Designing a minibinder against a Bacillus M23 family metallopeptidase

The binder covers an exposed strand and neighbouring loops on its target, an M23 family metallopeptidase from Bacillus. This surface combines open backbone with charged and nonpolar side chains.

Target sequence: MKVYCRQFYKIYCRHPFNTSQRVRVAQDCHTGHQGAKDLNFVMPDGKPMPLGTPVFAMESGTVAEVRRGLPPSPTSAGLPNNVVIKGSDGFYTEYAHITPGKRPNPFTPGSAMFWYYYNKPLTIGNFIKEGDLLGWVDNSGHTIGDPVIHIGRYDPGDARTLHDRPSPCNWYIHGVDAPYIDPFCDPGAYSGWAGPGGS

Starting binder, 77 residues: MYLFETKSRDGEVVIKLVIAPGYELSEEEKRDLEEGFKELLEYLIEKGYDEEKAREAIRRLEEFLKNRKSSIEIRLS

The predicted pose of the binder on its target:
Amino acid sequence: MKVYCRQFYKIYCRHPFNTSQRVRVAQDCHTGHQGAKDLNFVMPDGKPMPLGTPVFAMESGTVAEVRRGLPPSPTSAGLPNNVVIKGSDGFYTEYAHITPGKRPNPFTPGSAMFWYYYNKPLTIGNFIKEGDLLGWVDNSGHTIGDPVIHIGRYDPGDARTLHDRPSPCNWYIHGVDAPYIDPFCDPGAYSGWAGPGGS
Amino acid sequence: MYLFETKSRDGEVVIKLVIAPGYELSEEEKRDLEEGFKELLEYLIEKGYDEEKAREAIRRLEEFLKNRKSSIEIRLS
Repeated sequence: MKVYCRQFYKIYCRHPFNTSQRVRVAQDCHTGHQGAKDLNFVMPDGKPMPLGTPVFAMESGTVAEVRRGLPPSPTSAGLPNNVVIKGSDGFYTEYAHITPGKRPNPFTPGSAMFWYYYNKPLTIGNFIKEGDLLGWVDNSGHTIGDPVIHIGRYDPGDARTLHDRPSPCNWYIHGVDAPYIDPFCDPGAYSGWAGPGGS
Repeated sequence: MYLFETKSRDGEVVIKLVIAPGYELSEEEKRDLEEGFKELLEYLIEKGYDEEKAREAIRRLEEFLKNRKSSIEIRLS
């Protein structure tokens, strides 16, 4: 039976951090945020999530955009560094305020192919598995207040820019703000999962 | 500061590189950019973009680094 399911429910099966702390939505995807969510957490000592916190892919996909090199901005108009992943459903997921990392290395350590891929920068066309390291939290593009990762979800349409077609505010992150357990997610991803390797 | 941005959408690749006036790239930054150019070339060829145009785009990026211009933008489709 064909139902309009994609209109109502998208669940990312994991949040982007490797932490035992509760991940929170500091600003949700409703009015004033163009369909995006800002995520962070608070350290056990009460301090904000630090710059340099590792950021991991919330789902598998192909890198569609990378912006790097932008410095901290003292103004609200600054453009952030980012990584954008095109998922299997064709939607884009943007991770902003992130210093982009390296190409995932799928080869066995010590092999010739492992060393060929060593330190290669993350680049458009790279395949990303859910849980792969994308980069590290930075303060590019000027964030007023505590550090966050800005997560955008965008419709694949023929938009001229990524931001022309934000997803409706009907997508969620398991262990953060999902209203239910998605039966297609791995049970191990349902908690405040901290990622496979830790920070 | 610098900015290196690559986008792939609807069969078009857009490449933008900006180096602020007077900004000196570190050796690590230069290495990262050069490796990024190699990865980008491999991607363009693998996706079936015209190899001569792809190699020319990379040569332009490399020349830009040597000549210290302020910005360059390249589009391939």

The binder's first strand pairs with target residues A64 to L70, while its first helix lies against target K102, R103 and the stretch from K120 to G125. All structures and outcomes here are computed, so experiments might show something different. Each candidate is built from and compared with the reference, the best design so far.

1. Q: Is L to F at position 3 predicted to strengthen binding? A: No, it appears comparable, and the leucine stays. Either side chain on the binder's first strand rests against target R67 and L70, so the ring seems to add little.

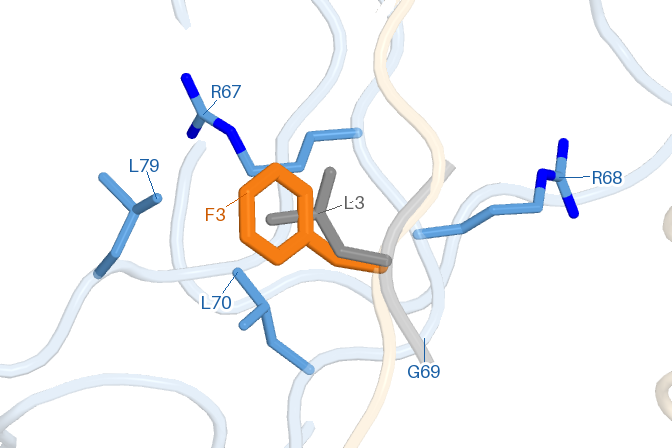
L to F at position 3 near target R67 and L70, with the old side chain gray, the new one orange and target residues blue. Throughout, dashed lines are the polar contacts of just the one model drawn; only those that persist from model to model count as bonds in the text.

2. Q: How does modelled binding shift, if at all, with E to Y at position 5? A: It shifts upward, and this candidate becomes the reference. The strand's glutamate forms a salt bridge with target R67 but sits near the like charge of target E65. Tyrosine packs against both, suggesting that added packing and relief from repulsion outweigh the lost bridge.

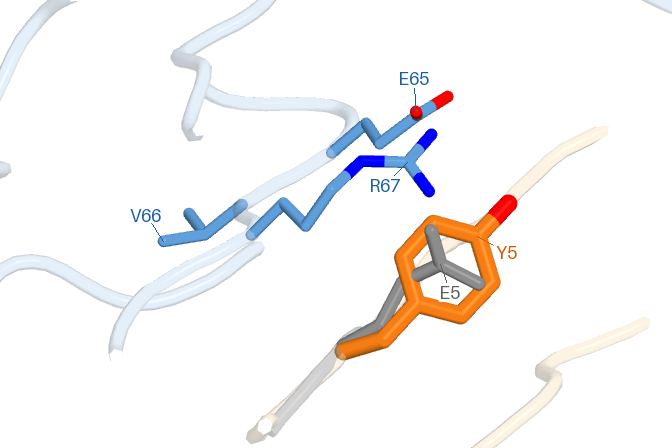
E to Y at position 5, beside target E65, V66 and R67.

3. Q: Describe the change in predicted affinity from F to K at position 4. A: It falls sharply, and the edit is dropped. Binder F4 shares a backbone hydrogen bond with target R68, whereas the candidate cannot be placed reliably. Lysine has the same backbone groups, so the ring may help hold the strand in position.

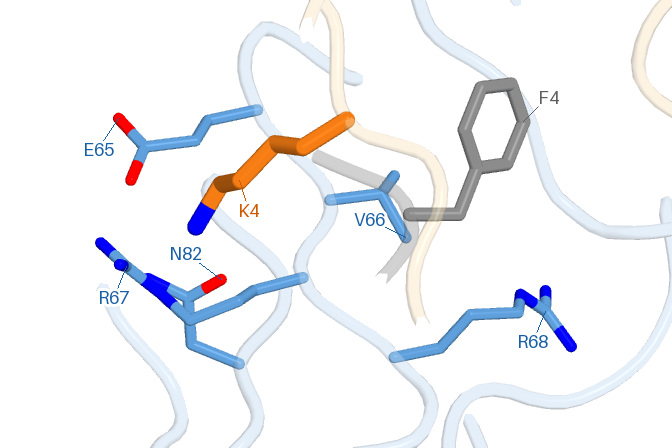
F to K at position 4, overlaid on the reference pose near target V66 and R68.

4. Q: Rate G to I at position 36 for predicted binding: helps, hurts, or neutral? A: Hurts badly, so glycine stays. This helix residue only grazes target P121 and T123, and with isoleucine the binding arrangement is uncertain. A branched side chain probably leaves the helix too little room to approach.

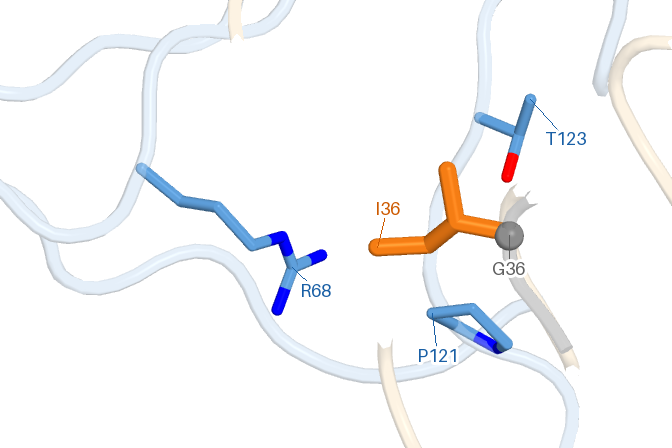
G to I at position 36, overlaid on the reference pose near target P121 and T123.

5. Q: Is L to E at position 3 predicted to strengthen binding? A: Yes, it appears to, giving a new reference. Glutamate keeps leucine's packing against target R67 and L70 and adds a salt bridge to R67. That charge pairing plausibly explains the gain, even though binder Y2 loses a backbone hydrogen bond to target G69 and binder E39 its bridge to target K120.

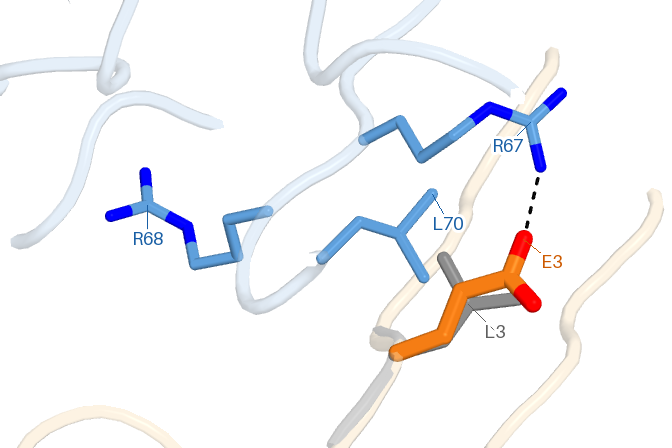
L to E at position 3, beside target R67, R68 and L70.

6. Q: How does modelled binding shift, if at all, with F to I at position 4, D to V at position 10 and E to K at position 39? A: It shifts far downward, and none is kept. In the reference, binder F4 pairs with target R68, loop residue D10 brushes target G157, and helix residue E39 bridges to target R103. Lysine could be repelled there, but the candidate has no dependable pose and the edits' effects cannot be separated.

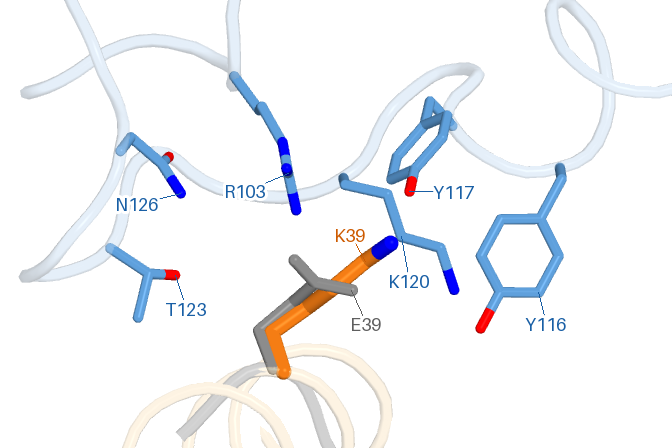
E to K at position 39, overlaid on the reference pose near target R103 and K120.

7. Q: Describe the change in predicted affinity from Y to D at position 2, Y to T at position 5 and E to W at position 35. A: It falls steeply, and the reference stands. Binder Y2 lies against target R68 and G69, binder Y5 against target E65 and R67, and binder E35 bridges to target K120. Removing the strand's tyrosines may cost packing, though the new contacts are uncertain and no single edit can be blamed.

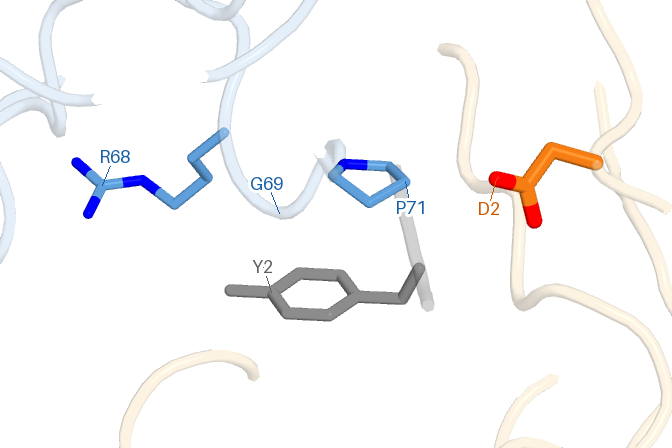
Y to D at position 2, overlaid on the reference pose near target R68, G69 and P71.

8. Q: Rate S to V at position 8 for predicted binding: helps, hurts, or neutral? A: Neutral, so the reference is unchanged. Valine keeps the strand's backbone hydrogen bond to target A64 and adds nonpolar contact with target A64 and I124. Binder E42 loses its hydrogen bond to target Y116, perhaps offsetting this.

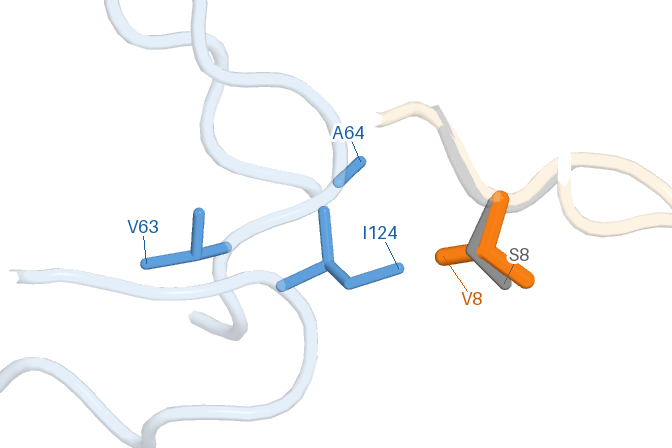
S to V at position 8, beside target V63, A64 and I124.

9. Q: Are M to A at position 1, E to K at position 35 and E to D at position 39 together predicted to strengthen binding? A: No, it appears much weaker, and all are discarded. At the binder's tip, alanine keeps contact with target P71 but loses L70. On the helix, position 35 loses its salt bridge to target K120, while position 39 loses its bridge to target R103 and its packing against K120. Poorer charge pairing is a likely contributor.

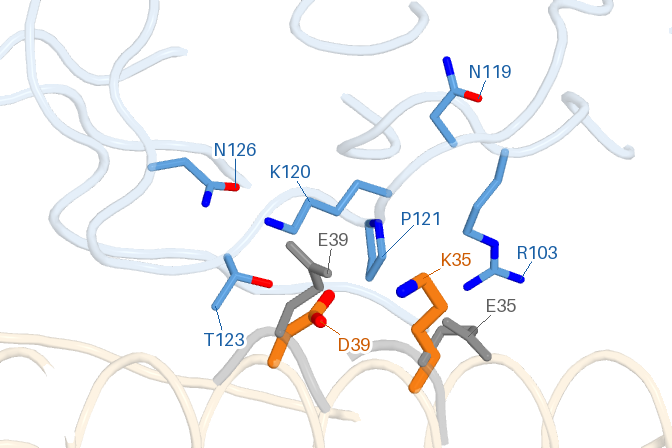
E to D at position 39 and E to K at position 35, near target R103, K120 and P121.

10. Q: How does modelled binding shift, if at all, with Y to F at position 43? A: It doesn't shift appreciably, and tyrosine stays. Either ring on the binder's helix covers target I124 and G125, so the hydroxyl seems dispensable.

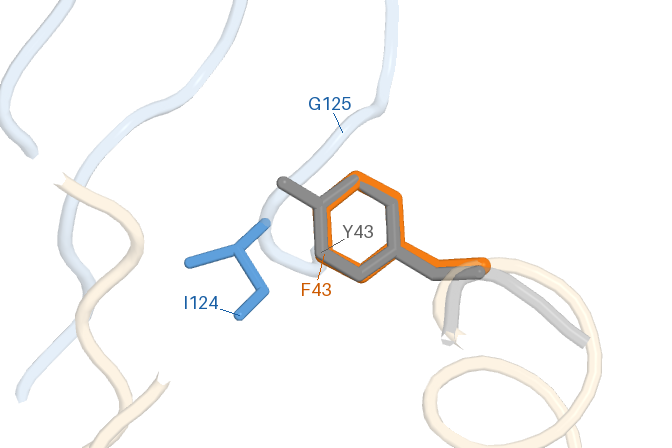
Y to F at position 43, beside target I124 and G125.

11. Q: Describe the change in predicted affinity from Y to L at position 2, E to Y at position 3 and R to S at position 31. A: It falls a long way, and the reference stands. Leucine only skims target R68 and G69, where tyrosine sits snugly, and position 3 trades its salt bridge with target R67 for a hydrogen bond. These losses may outweigh any benefit of removing the helix's R31 from beside the like-charged target K102.

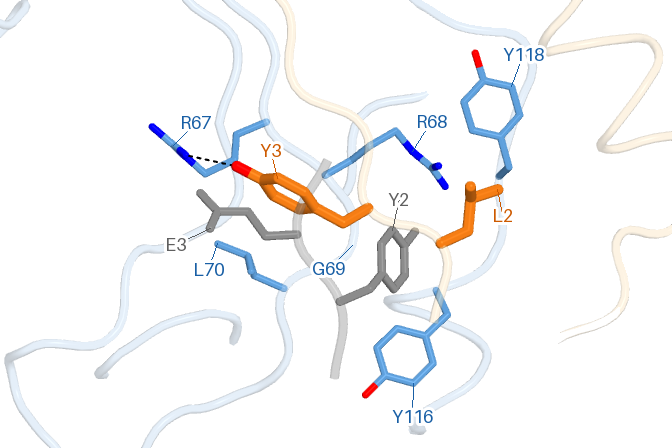
E to Y at position 3 and Y to L at position 2, near target R67, R68 and G69.

12. Q: Rate L to K at position 40 for predicted binding: helps, hurts, or neutral? A: Hurts greatly, so leucine stays. Binder L40 reaches from the helix to target I124, while the candidate finds no trustworthy placement. Burying a charge at this nonpolar contact is probably costly.

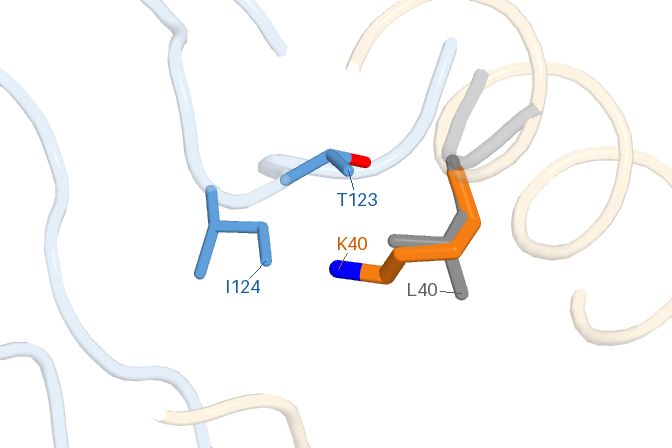
L to K at position 40, overlaid on the reference pose near target T123 and I124.

13. Q: Are Y to L at position 2, S to V at position 8 and E to Y at position 42 together predicted to strengthen binding? A: No, it appears far weaker, and the candidate is set aside. In the reference, binder Y2 contacts target R68 to L70, binder S8 pairs with target A64, and helix residue E42 hydrogen-bonds to target Y116. The new contacts are unresolved. Since the valine alone is neutral, suspicion falls on the other edits or the combination.

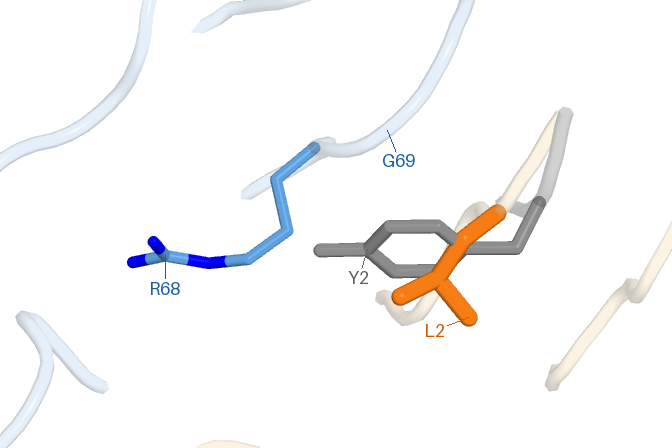
Y to L at position 2, overlaid on the reference pose near target R68 and G69.

14. Q: How does modelled binding shift, if at all, with T to S at position 6, S to V at position 8 and S to G at position 70? A: It shifts upward, and all three enter the reference. Position 6 keeps its backbone bond to target V66 and its contact with target I124, while valine adds packing against target A64 and I124. Binder V13 gains contact with I124, and binder L40 with target T123. Loop position 70 makes no lasting target contact either way. Closer packing may explain the gain, but valine alone is neutral and no single edit earns the credit.

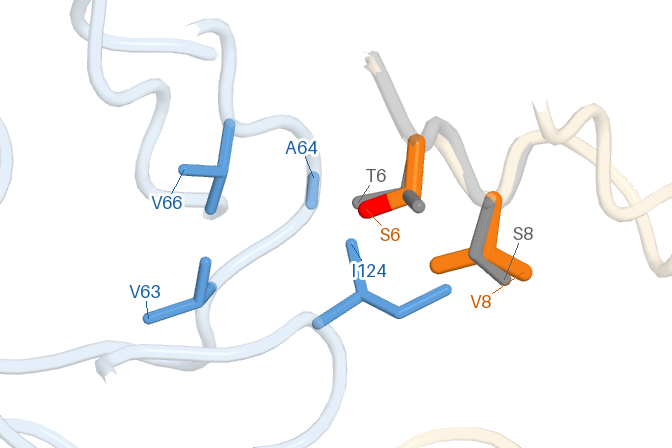
T to S at position 6 and S to V at position 8, near target A64, V66 and I124.

15. Q: Describe the change in predicted affinity from E to Y at position 35. A: It holds steady, and glutamate stays. Tyrosine keeps the helix's contact with target P121 but gives up the salt bridge to target K120, which suggests that this bridge is not essential.

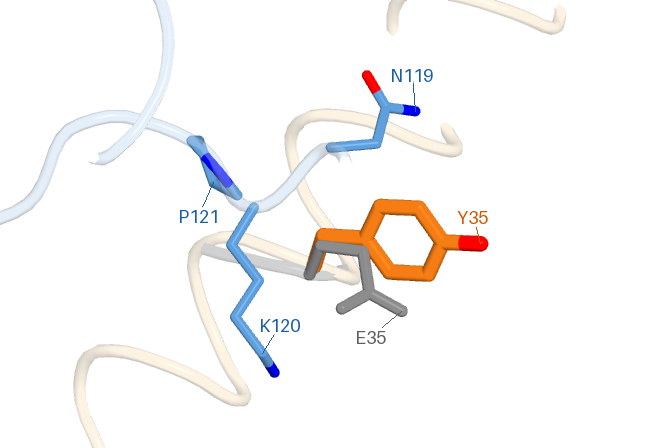
E to Y at position 35, beside target K120 and P121.

16. Q: Rate K to Y at position 7 for predicted binding: helps, hurts, or neutral? A: Hurts severely, so lysine stays. Binder K7 extends from the strand to lie against target E65, and the candidate's placement is unreliable. A flexible, positive side chain may suit that acidic neighbour better than a bulky ring.

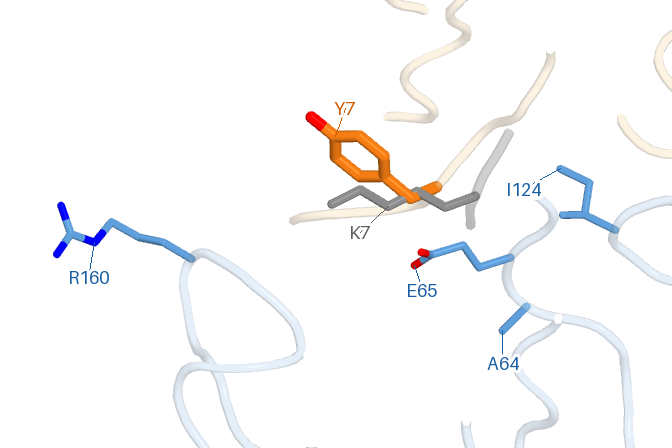
K to Y at position 7, overlaid on the reference pose near target A64 and E65.

17. Q: Is F to N at position 4 predicted to strengthen binding? A: No, it appears much weaker, and phenylalanine stays. No credible pose emerges with asparagine. Binder F4's backbone bond to target R68 does not explain this sensitivity; its ring may support the binder's fold or the strand's position.

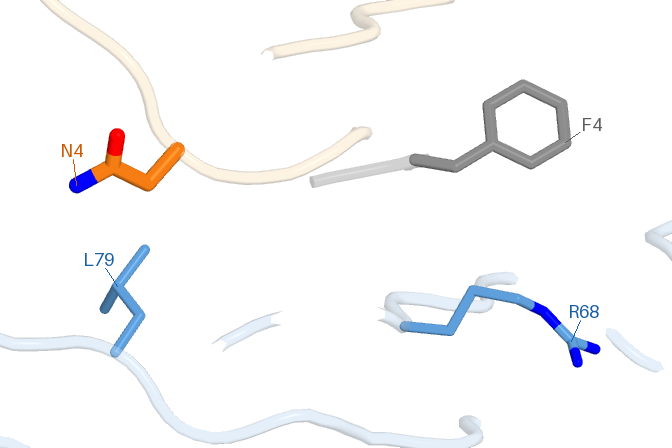
F to N at position 4, overlaid on the reference pose near target R68 and L79.

The best design is candidate 14, predicted to bind far better than the start. It carries L to E at position 3, E to Y at position 5, T to S at position 6, S to V at position 8 and S to G at position 70.

Final sequence: MYEFYSKVRDGEVVIKLVIAPGYELSEEEKRDLEEGFKELLEYLIEKGYDEEKAREAIRRLEEFLKNRKGSIEIRLS

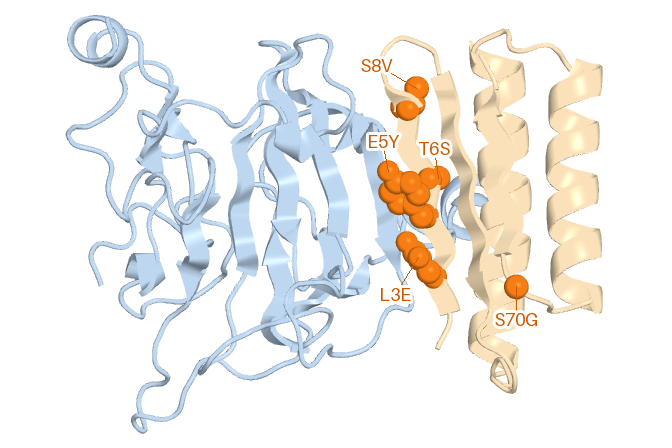
The final complex, with the target pale blue, the binder pale orange and side chains that differ from the start as orange spheres.

The predictions favor a binder strand whose positions 2, 4, 6 and 8 pair with the backbone of target L70, R68, V66 and A64. Along it, they favor keeping aromatic Y2 and F4, with an acid at position 3 for target R67, tyrosine at position 5 across target E65 and R67, and lysine at position 7 beside E65.

Around target I124, they favor compact binder residues S6 and V8, nonpolar V13 and L40, and an aromatic ring at position 43. On the helix, they favor glycine at position 36 and probably glutamate at position 39, facing target R103 and K120, while position 35 accepts glutamate or tyrosine. The evidence for positions 2, 6 and 39, and for any gain at position 8, comes only from combined edits. The predictions argue most directly against replacing binder F4 with a polar residue, putting a ring at position 7, adding bulk at position 36 or placing a charge at position 40.